# Antibody Fv designs against ribonuclease P protein component 2

The target was ribonuclease P protein component 2 from Saccharolobus islandicus.

Target sequence: MNSIQLIIDIILILWLLILTVLYLRKKSLNLNIVKNKKIVRAKRYIVFYVIAESKVKGDDLERVVRNSLKDLLGNVWLNIANPKVVTYREDTQEGIISTNRIGYKAVLASLPFAKEINGNKILIVPRRTTGSLKKAKKLIGLK

Starting Fv, numbered sequentially along each chain: VH: QITLKESGPTLVKPTQTLTLTCTFSGFSLDDIEVYVSWIRQPPGKALEWLASIFLKDFKRYNPSLKSRLTVTKDTSKNQVVLTMTNMDPVDTATYYCARLDYMILDYWGQGTLVTVSS VL: DIQMTQSPSSLSTSVGDRVTITCRASQDIYEYLAWYQQKPGKAPKLLIYDADTLQSGVASRFSGSGSGTDFTFTISSLQPEDVATYFCQQYRQPIFTFGQGTKLEIK

The two are predicted to dock like this:
């Protein structure tokens, strides 16, 4: 009687532990899937104009935008927003930053901290945000 | 609630310097995409843009008036100040400050009439 | 630099009529055009920006269209409270210029 009752008690405790672990794993996995799916999929474009003392190249702008976001909010937000200068017109100093729905406000907040490129003072002035690259291209005079 | 209000003298003599202050509320000059512009309108005439201030180091002026204009800001007081030198009777106008948001003038002050006469 | 020319300079029409005002830029301003309403003794009020986008809180009878150099502002059915002067403004560059205005009156 005592040995059988002890075996039953041990089985019940193990069953409770297994159910608890499975519950916690399921809850954690569902939260991660929902967050990742919603966060990553929607593109957002920032149309901008550059005020600078001398002409600025697009590769320099992308580096400064990414560094400013990293310095302000760290590598986690840099990876979430993943801003890239996908189009830049040197003749008009107008361009497009590609990011996403979750990260674009962080990118916007970091733009004032992009103060200079190679000793030249710059100001990146955001003009519009849009989910459409086609609309963004029209806003800098491209088709 | 976003508001802007112009203040300063309503009467100025020729050759004097005009100083106007724009005081605003409901937004901050620390906002990343928000700036201030000055615009004037002579009685019965078209609007004329005077100046915009972006960051303390970055300003734009109407090229025809650039030598006479200075714009500055004091973010601690929510104020932008316009200075215009060597006033002339042709400068008689209503002077407005307006919020510049994403390069768009979306909110305007009520304006202040400045008369330049002897 | 960029001149804005409005047409007509004045317009008189009846309540309920469609009103059309045009604005021409001296060079390509893409879609960077705004329309303002100014009532006597008041500051200008933004109605439309980016050529065709209605500002929040603005009545749906107002609309805009165009790109490049030729732009159109429309009031689909004129109301008595729409008596005002209307201006276009370009903002492609941070050197802003305004049209000379169109005075709208009711017969």
């Amino acid at each position: 009687m005592n040995s059988i009752q002890l075996i039953i008690d041990i089985i019940l405790i193990l069953w409770l532990l297994i159910l608890t672990v499975l519950y916690l794993r399921k809850k954690s996995l569902n939260l991660n899937i929902v967050k990742n799916k919603k966060i990553v999929r929607a593109k957002r474009y920032i149309v901008f104009y550059v005020i600078a003392e001398s002409k600025v190249k697009g590769d320099d702008l992308e580096r400064v935008v990414r560094n400013s976001l990293k310095d302000l909010l760290g590598n986690v937000w840099l990876n979430i927003a993943n801003p890239k200068v996908v189009t830049y017109r040197e003749d008009t100093q107008e361009g497009i930053i590609s990011t996403n729905r979750i990260g674009y406000k962080a990118v916007l907040a970091s733009l004032p901290f992009a103060k200079e490129i190679n000793g030249n003072k710059i100001l990146i002035v955001p003009r519009r945000t849009t989910g459409s690259l086609k609309k963004a291209k029209k806003l800098i005079g491209l088709k | 609630q976003i508001t802007l209000k112009e203040s300063g003298p309503t009467l100025v003599k020729p050759t004097q310097t005009l100083t106007l202050t724009c005081t605003f509320s409901g937004f901050s000059l620390d906002d990343i995409e928000v700036y201030v512009s000055w615009i004037r309108q002579p009685p019965g005439k078209a609007l004329e843009w005077l100046a915009s201030i972006f960051l303390k180091d970055f300003k734009r002026y109407n090229p025809s008036l650039k030598s006479r204009l200075t714009v500055t800001k004091d973010t601690s007081k929510n104020q932008v100040v316009l200075t215009m030198t060597n006033m002339d009777p042709v400068d008689t106008a209503t002077y407005y400050c307006a919020r510049l948001d994403y390069m768009i003038l979306d909110y305007w002050g009520q304006g202040t009439l400045v008369t330049v006469s002897s | 630099d960029i001149q804005m020319t409005q047409s007509p300079s004045s317009l008189s029409t009846s309540v309920g009529d469609r009103v059309t005002i045009t604005c021409r830029a001296s060079q390509d301003i893409y879609e960077y055009l705004a329309w303002y309403q100014q009532k006597p003794g008041k500051a200008p009020k933004l109605l439309i920006y980016d050529a065709d986008t209605l500002q929040s809180g603005v009545a749906s009878r107002f609309s805009g269209s165009g790109s490049g150099t030729d732009f159109t502002f429309t009031i689909s059915s004129l109301q008595p409270e729409d008596v005002a002067t209307y201006f276009c403004q370009q903002y492609r560059q941070p050197i802003f210029t305004f049209g000379q205005g169109t005075k709208l009156e009711i017969k």

All structures and effects on binding came from computational prediction, not from measurement.

## The light-chain edge and the heavy-chain loops

The first design combined heavy-chain R to M at position 60 with light-chain Y to F at position 30, and was predicted to be severely damaging. Light-chain Y30 had hydrogen-bonded to target R89 and rested against I140 and G141, while heavy-chain R60 only grazed target I51. Phenylalanine lacks the hydroxyl for that bond, a plausible cost, but the new complex could not be placed reliably and neither substitution was tested alone. The starting Fv remained the working design.

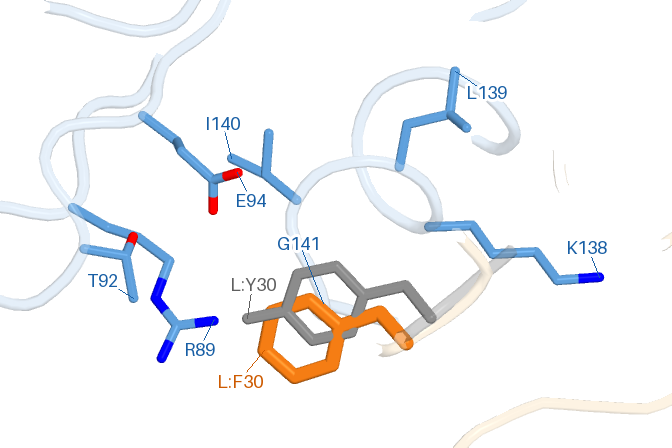
Light-chain Y to F at position 30, with the old side chain gray, the new one orange and target residues, including R89, I140 and G141, blue. These views use one predicted model apiece and draw its polar contacts as dashes; only those that persist from model to model count as bonds in the text.

Two heavy-chain substitutions, I to M at position 32 and R to Y at position 60, were predicted to be tolerated, with no net gain. The methionine lay against target F113 instead of A109 and P112, and the tyrosine met target I51 more fully. Heavy-chain D57 gained a salt bridge to target K115, but nonpolar contacts were lost elsewhere, perhaps offsetting it. Neither substitution was kept.

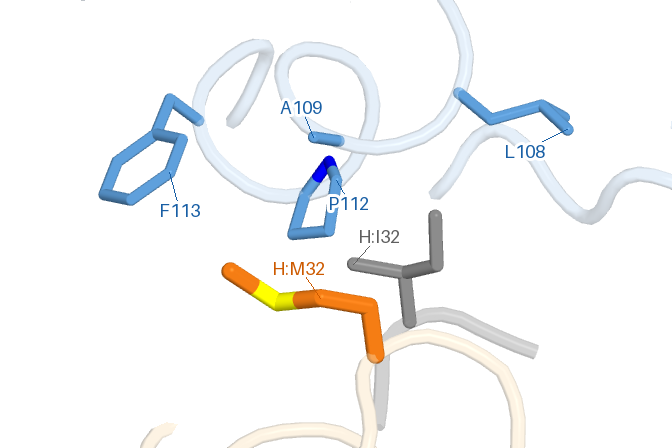
Heavy-chain I to M at position 32, beside target A109, P112 and F113.

Heavy-chain I to V at position 32 was likewise tolerated in the prediction and set aside. The shorter valine lost target A109 and P112 and found no lasting partner, suggesting that those contacts had contributed little.

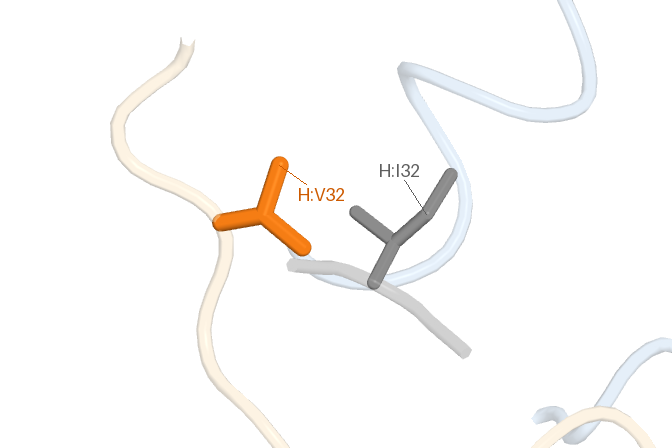
Heavy-chain I to V at position 32, with the old binder overlaid on the new pose and no target residue close enough to draw.

## The light-chain contact with target R127 and L139

Light-chain Y to W at position 32 was predicted to be advantageous and entered the working design. Like tyrosine, tryptophan lay against target R127 and L139 and hydrogen-bonded to the L139 backbone, but it also reached R128. Its broader ring probably covered more of the arginine side chains while still supplying a hydrogen-bond donor.

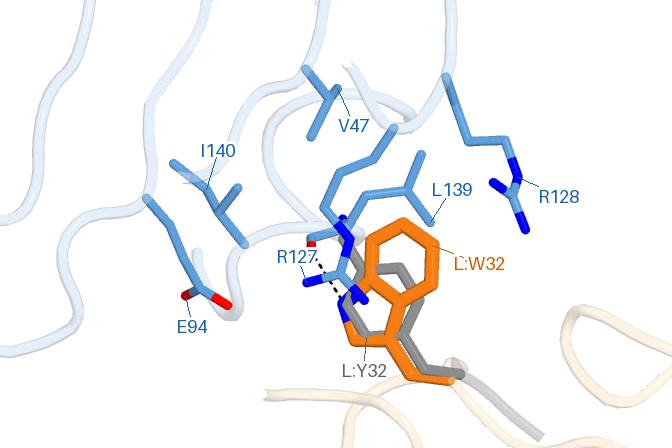
Light-chain Y to W at position 32, among target R127, R128 and L139.

For light-chain W to N at position 32, the predicted effect was severely damaging, so tryptophan stayed. Asparagine hydrogen-bonded to target R127 and the L139 backbone but gave up the ring's packing. The backbone bonds from light-chain Y91 and R92 to target R127 also disappeared, as did the bond from light-chain Y30 to target R89. In this background, the ring seemed to help seat its neighbors.

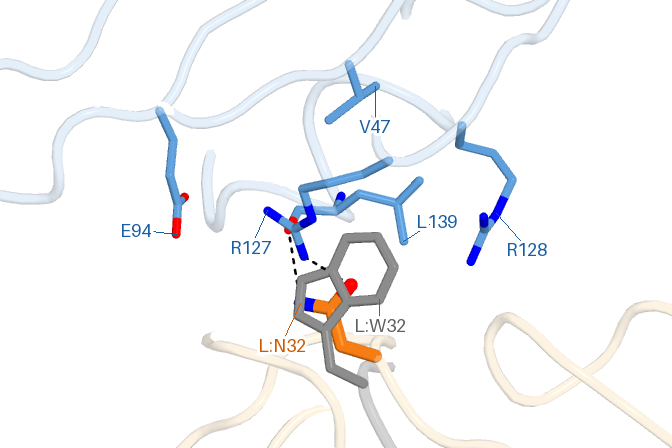
Light-chain W to N at position 32, with target R127, R128 and L139.

## The target surface from P112 to R128

Heavy-chain L to F at position 55 was predicted to be slightly damaging and was dropped. Both side chains touched target P112 and L123, so the larger ring found no new partner. Other heavy-chain residues gained contacts, leaving the small decline unexplained.

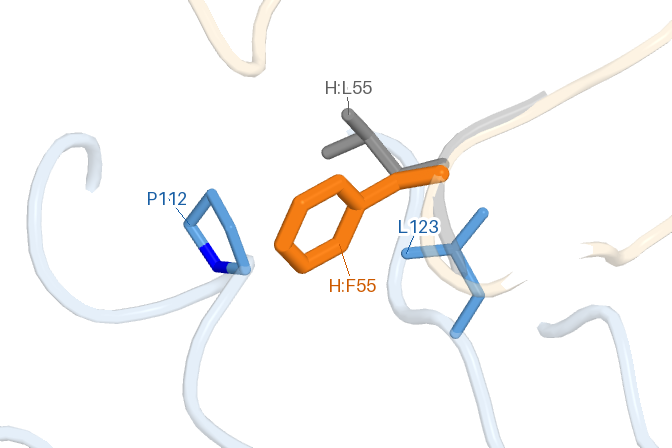
Heavy-chain L to F at position 55, beside target P112 and L123.

The next design joined heavy-chain E to R at position 33, heavy-chain Y to E at position 102 and light-chain W to N at position 32. The set was predicted to be tolerated, without benefit, and was not adopted. Heavy-chain R33 gave up the contact with target P126 and only brushed L108 and A109. Heavy-chain E102 preserved tyrosine's contacts with target P126 and R127 and its backbone bond to R128. Light-chain N32 again lost the ring's packing, while heavy-chain F27 and L29 newly reached the target's N-terminal segment around I11.

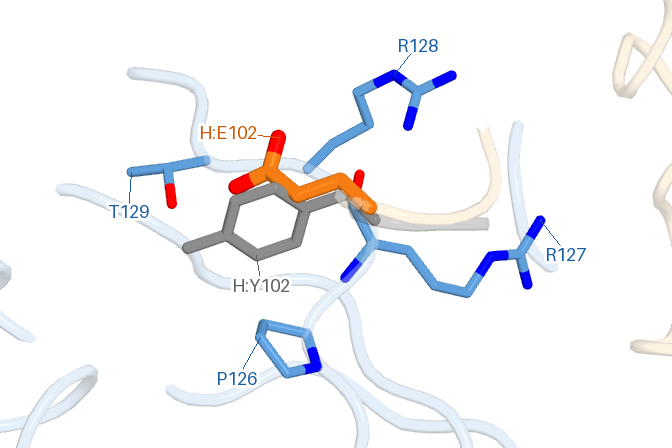
Heavy-chain Y to E at position 102 near target P126 to T129, with the old binder overlaid on the new pose.

With only heavy-chain Y to E at position 102 and light-chain W to N at position 32, the change was predicted to be damaging and was discarded. The glutamate added a hydrogen bond to target T129, but tryptophan's packing and the bond from light-chain Y30 to target R89 were gone. Comparison with the preceding design implied that heavy-chain R33 had compensated, although its own faint contacts did not show how.

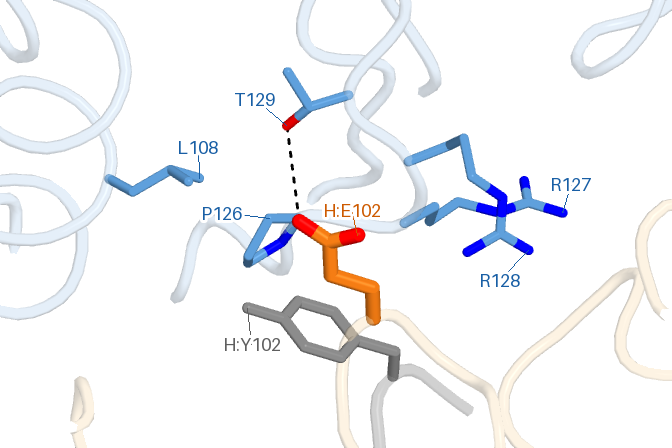
Heavy-chain Y to E at position 102, with target L108 and P126 to T129.

Heavy-chain K to E at position 56, heavy-chain Y to Q at position 102 and light-chain P to W at position 94 were together predicted to be damaging, and none was retained. Heavy-chain E56 lost lysine's hydrogen bonds to the target backbone at P112 and A114, consistent with a carboxylate being unable to donate to carbonyls. Heavy-chain Q102 lost target P126, while light-chain W94 met target Y49 as proline had. Light-chain Y30 also parted from target R89 and I140. The cost could not be assigned to any one substitution.

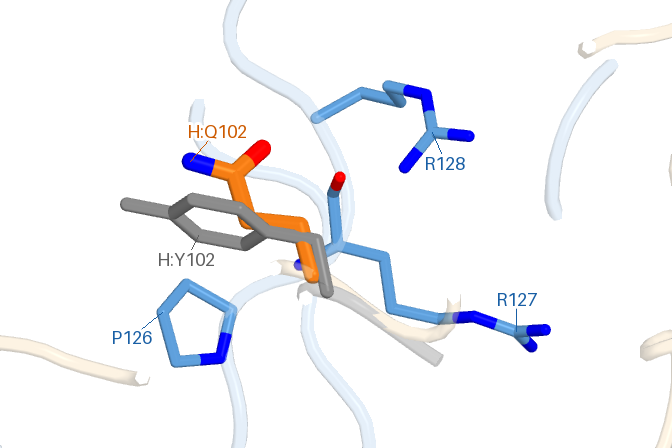
Heavy-chain Y to Q at position 102, beside target P126, R127 and R128.

Pairing heavy-chain E to L at position 33 with heavy-chain Y to M at position 102 was predicted to be neutral, leaving the working design unchanged. Leucine still touched target P126, and methionine preserved the contacts with P126 and R127 and the bond to R128. That bond used the binder's backbone, which may explain why it survived such different side chains.

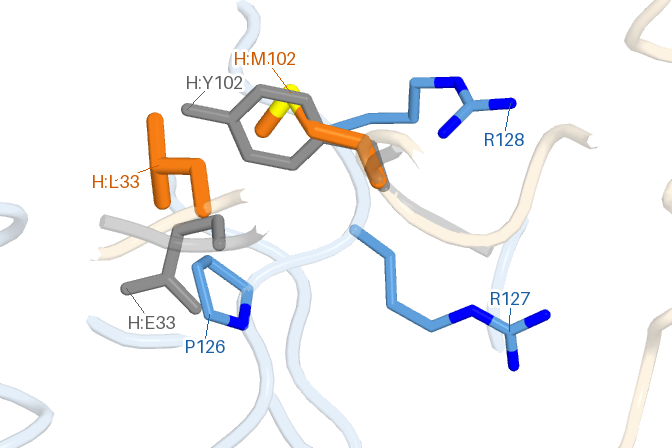
Heavy-chain Y to M at position 102 and E to L at position 33 near target P126 to R128, with the old binder overlaid on the new pose.

Heavy-chain E to F at position 33 and F to W at position 54 were jointly predicted to be slightly advantageous, and both were carried forward. Position 33 shifted from target P126 to P112, while position 54 stayed against target I51 and L123. Added aromatic surface plausibly suited this nonpolar patch. Heavy-chain Y102 lost its contact with target R127 and its bond to R128, which may have limited the gain.

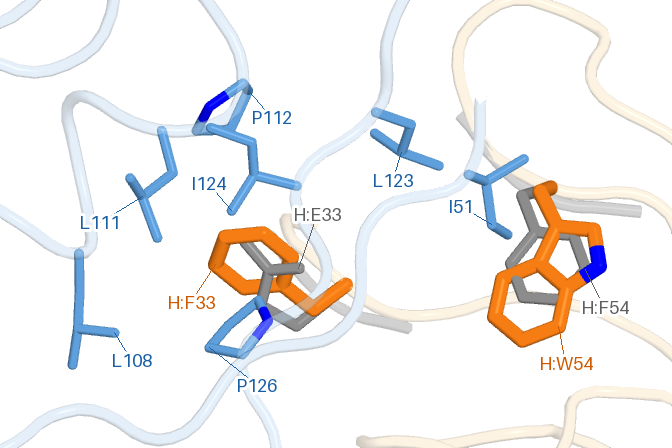
Heavy-chain F to W at position 54 and E to F at position 33, with target I51, P112, L123 and P126.

## The surroundings of target E94, R127 and Y49

Light-chain R to N at position 92 was damaging in the prediction, and arginine was retained. The backbone bond to target R127 survived, but the short, neutral asparagine could not replace the salt bridge to target E94. The bridge from light-chain D50 to target R128 vanished too. New hydrogen bonds from light-chain Q93 to target Y49 and E94 apparently did not make up for these losses.

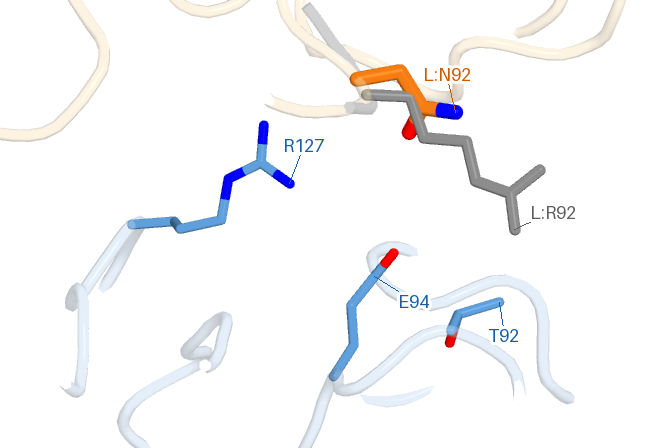
Light-chain R to N at position 92, near target T92, E94 and R127.

The light-chain reversion of W to Y at position 32 was predicted to be tolerated but no better, so tryptophan remained. Tyrosine kept the contact with target R127 and the bond to the L139 backbone, while light-chain Y30 took over packing against target L139. Tryptophan had not reached target R128 in this working design, which might explain why its earlier advantage had faded.

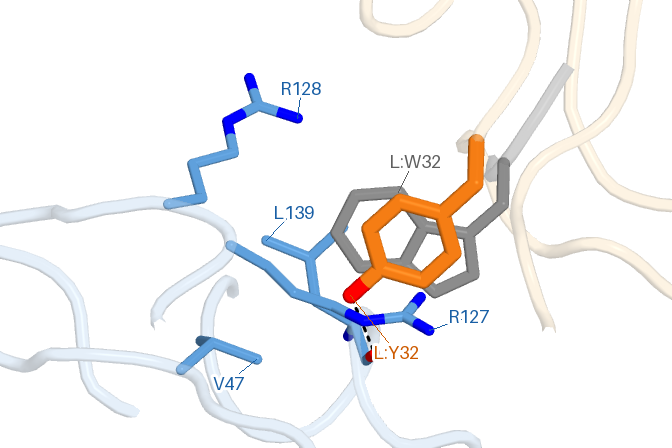
Light-chain W to Y at position 32, with target V47, R127, R128 and L139.

Heavy-chain K to G at position 56, heavy-chain M to F at position 103 and light-chain E to I at position 31 were predicted to be advantageous as a set, and all were kept. Heavy-chain F103 spanned target Y49, V125 and R127, where methionine had touched only R127. Heavy-chain K56 had no stable partner by then, and glycine merely skimmed target K121. Light-chain I31 stayed against target L139 but surrendered salt bridges to K135 and K138. Heavy-chain Y102 regained its bond to target R128, and light-chain Y30 added one to target E94. Broader nonpolar packing was a plausible cause, though no substitution was isolated.

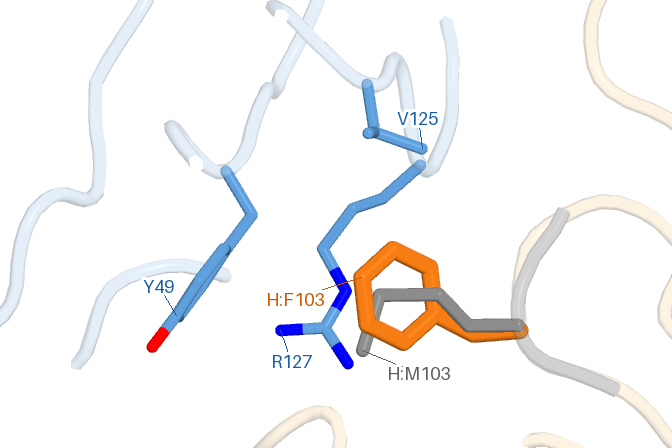
Heavy-chain M to F at position 103, beside target Y49, V125 and R127.

## The interface as a whole

That last design was the best overall and was predicted to be far better than the start. It carried heavy-chain F33, W54, G56 and F103 with light-chain I31 and W32.

Final Fv: VH: QITLKESGPTLVKPTQTLTLTCTFSGFSLDDIFVYVSWIRQPPGKALEWLASIWLGDFKRYNPSLKSRLTVTKDTSKNQVVLTMTNMDPVDTATYYCARLDYFILDYWGQGTLVTVSS VL: DIQMTQSPSSLSTSVGDRVTITCRASQDIYIWLAWYQQKPGKAPKLLIYDADTLQSGVASRFSGSGSGTDFTFTISSLQPEDVATYFCQQYRQPIFTFGQGTKLEIK

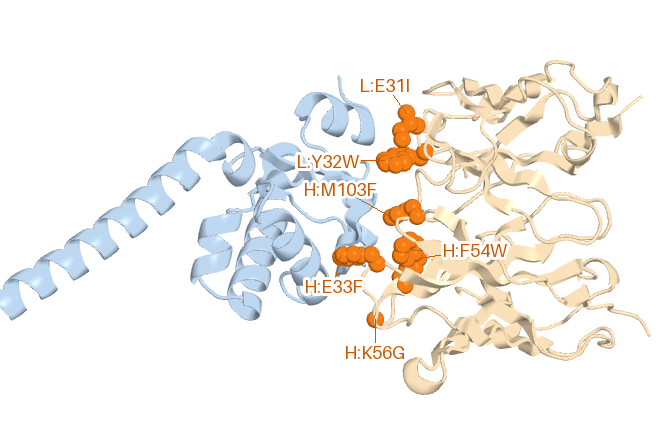
The whole final complex, with the target pale blue, the binder pale orange and side chains that differ from the start as orange spheres.

The predictions favored nonpolar, largely aromatic coverage from the heavy chain: F33 against target L108, L111, P112 and P126; heavy-chain W54, L55 and F58 around target I51 and L123; and heavy-chain F103 across target Y49, V125 and R127. Heavy-chain position 32 was permissive, and position 102 kept its backbone bond with varied side chains.

At light-chain position 32, they favored an aromatic hydrogen-bond donor, W or Y, against target R127 and L139. Around it, the preferred designs held polar links from light-chain Y30 to target R89, light-chain R92 to target E94 and light-chain D50 to target R128. The predictions argued against asparagine at light-chain position 92 and, in most backgrounds, at 32, and mildly against phenylalanine at heavy-chain position 55. Removing the hydroxyl of light-chain Y30 also looked risky, though it was tested only in combination.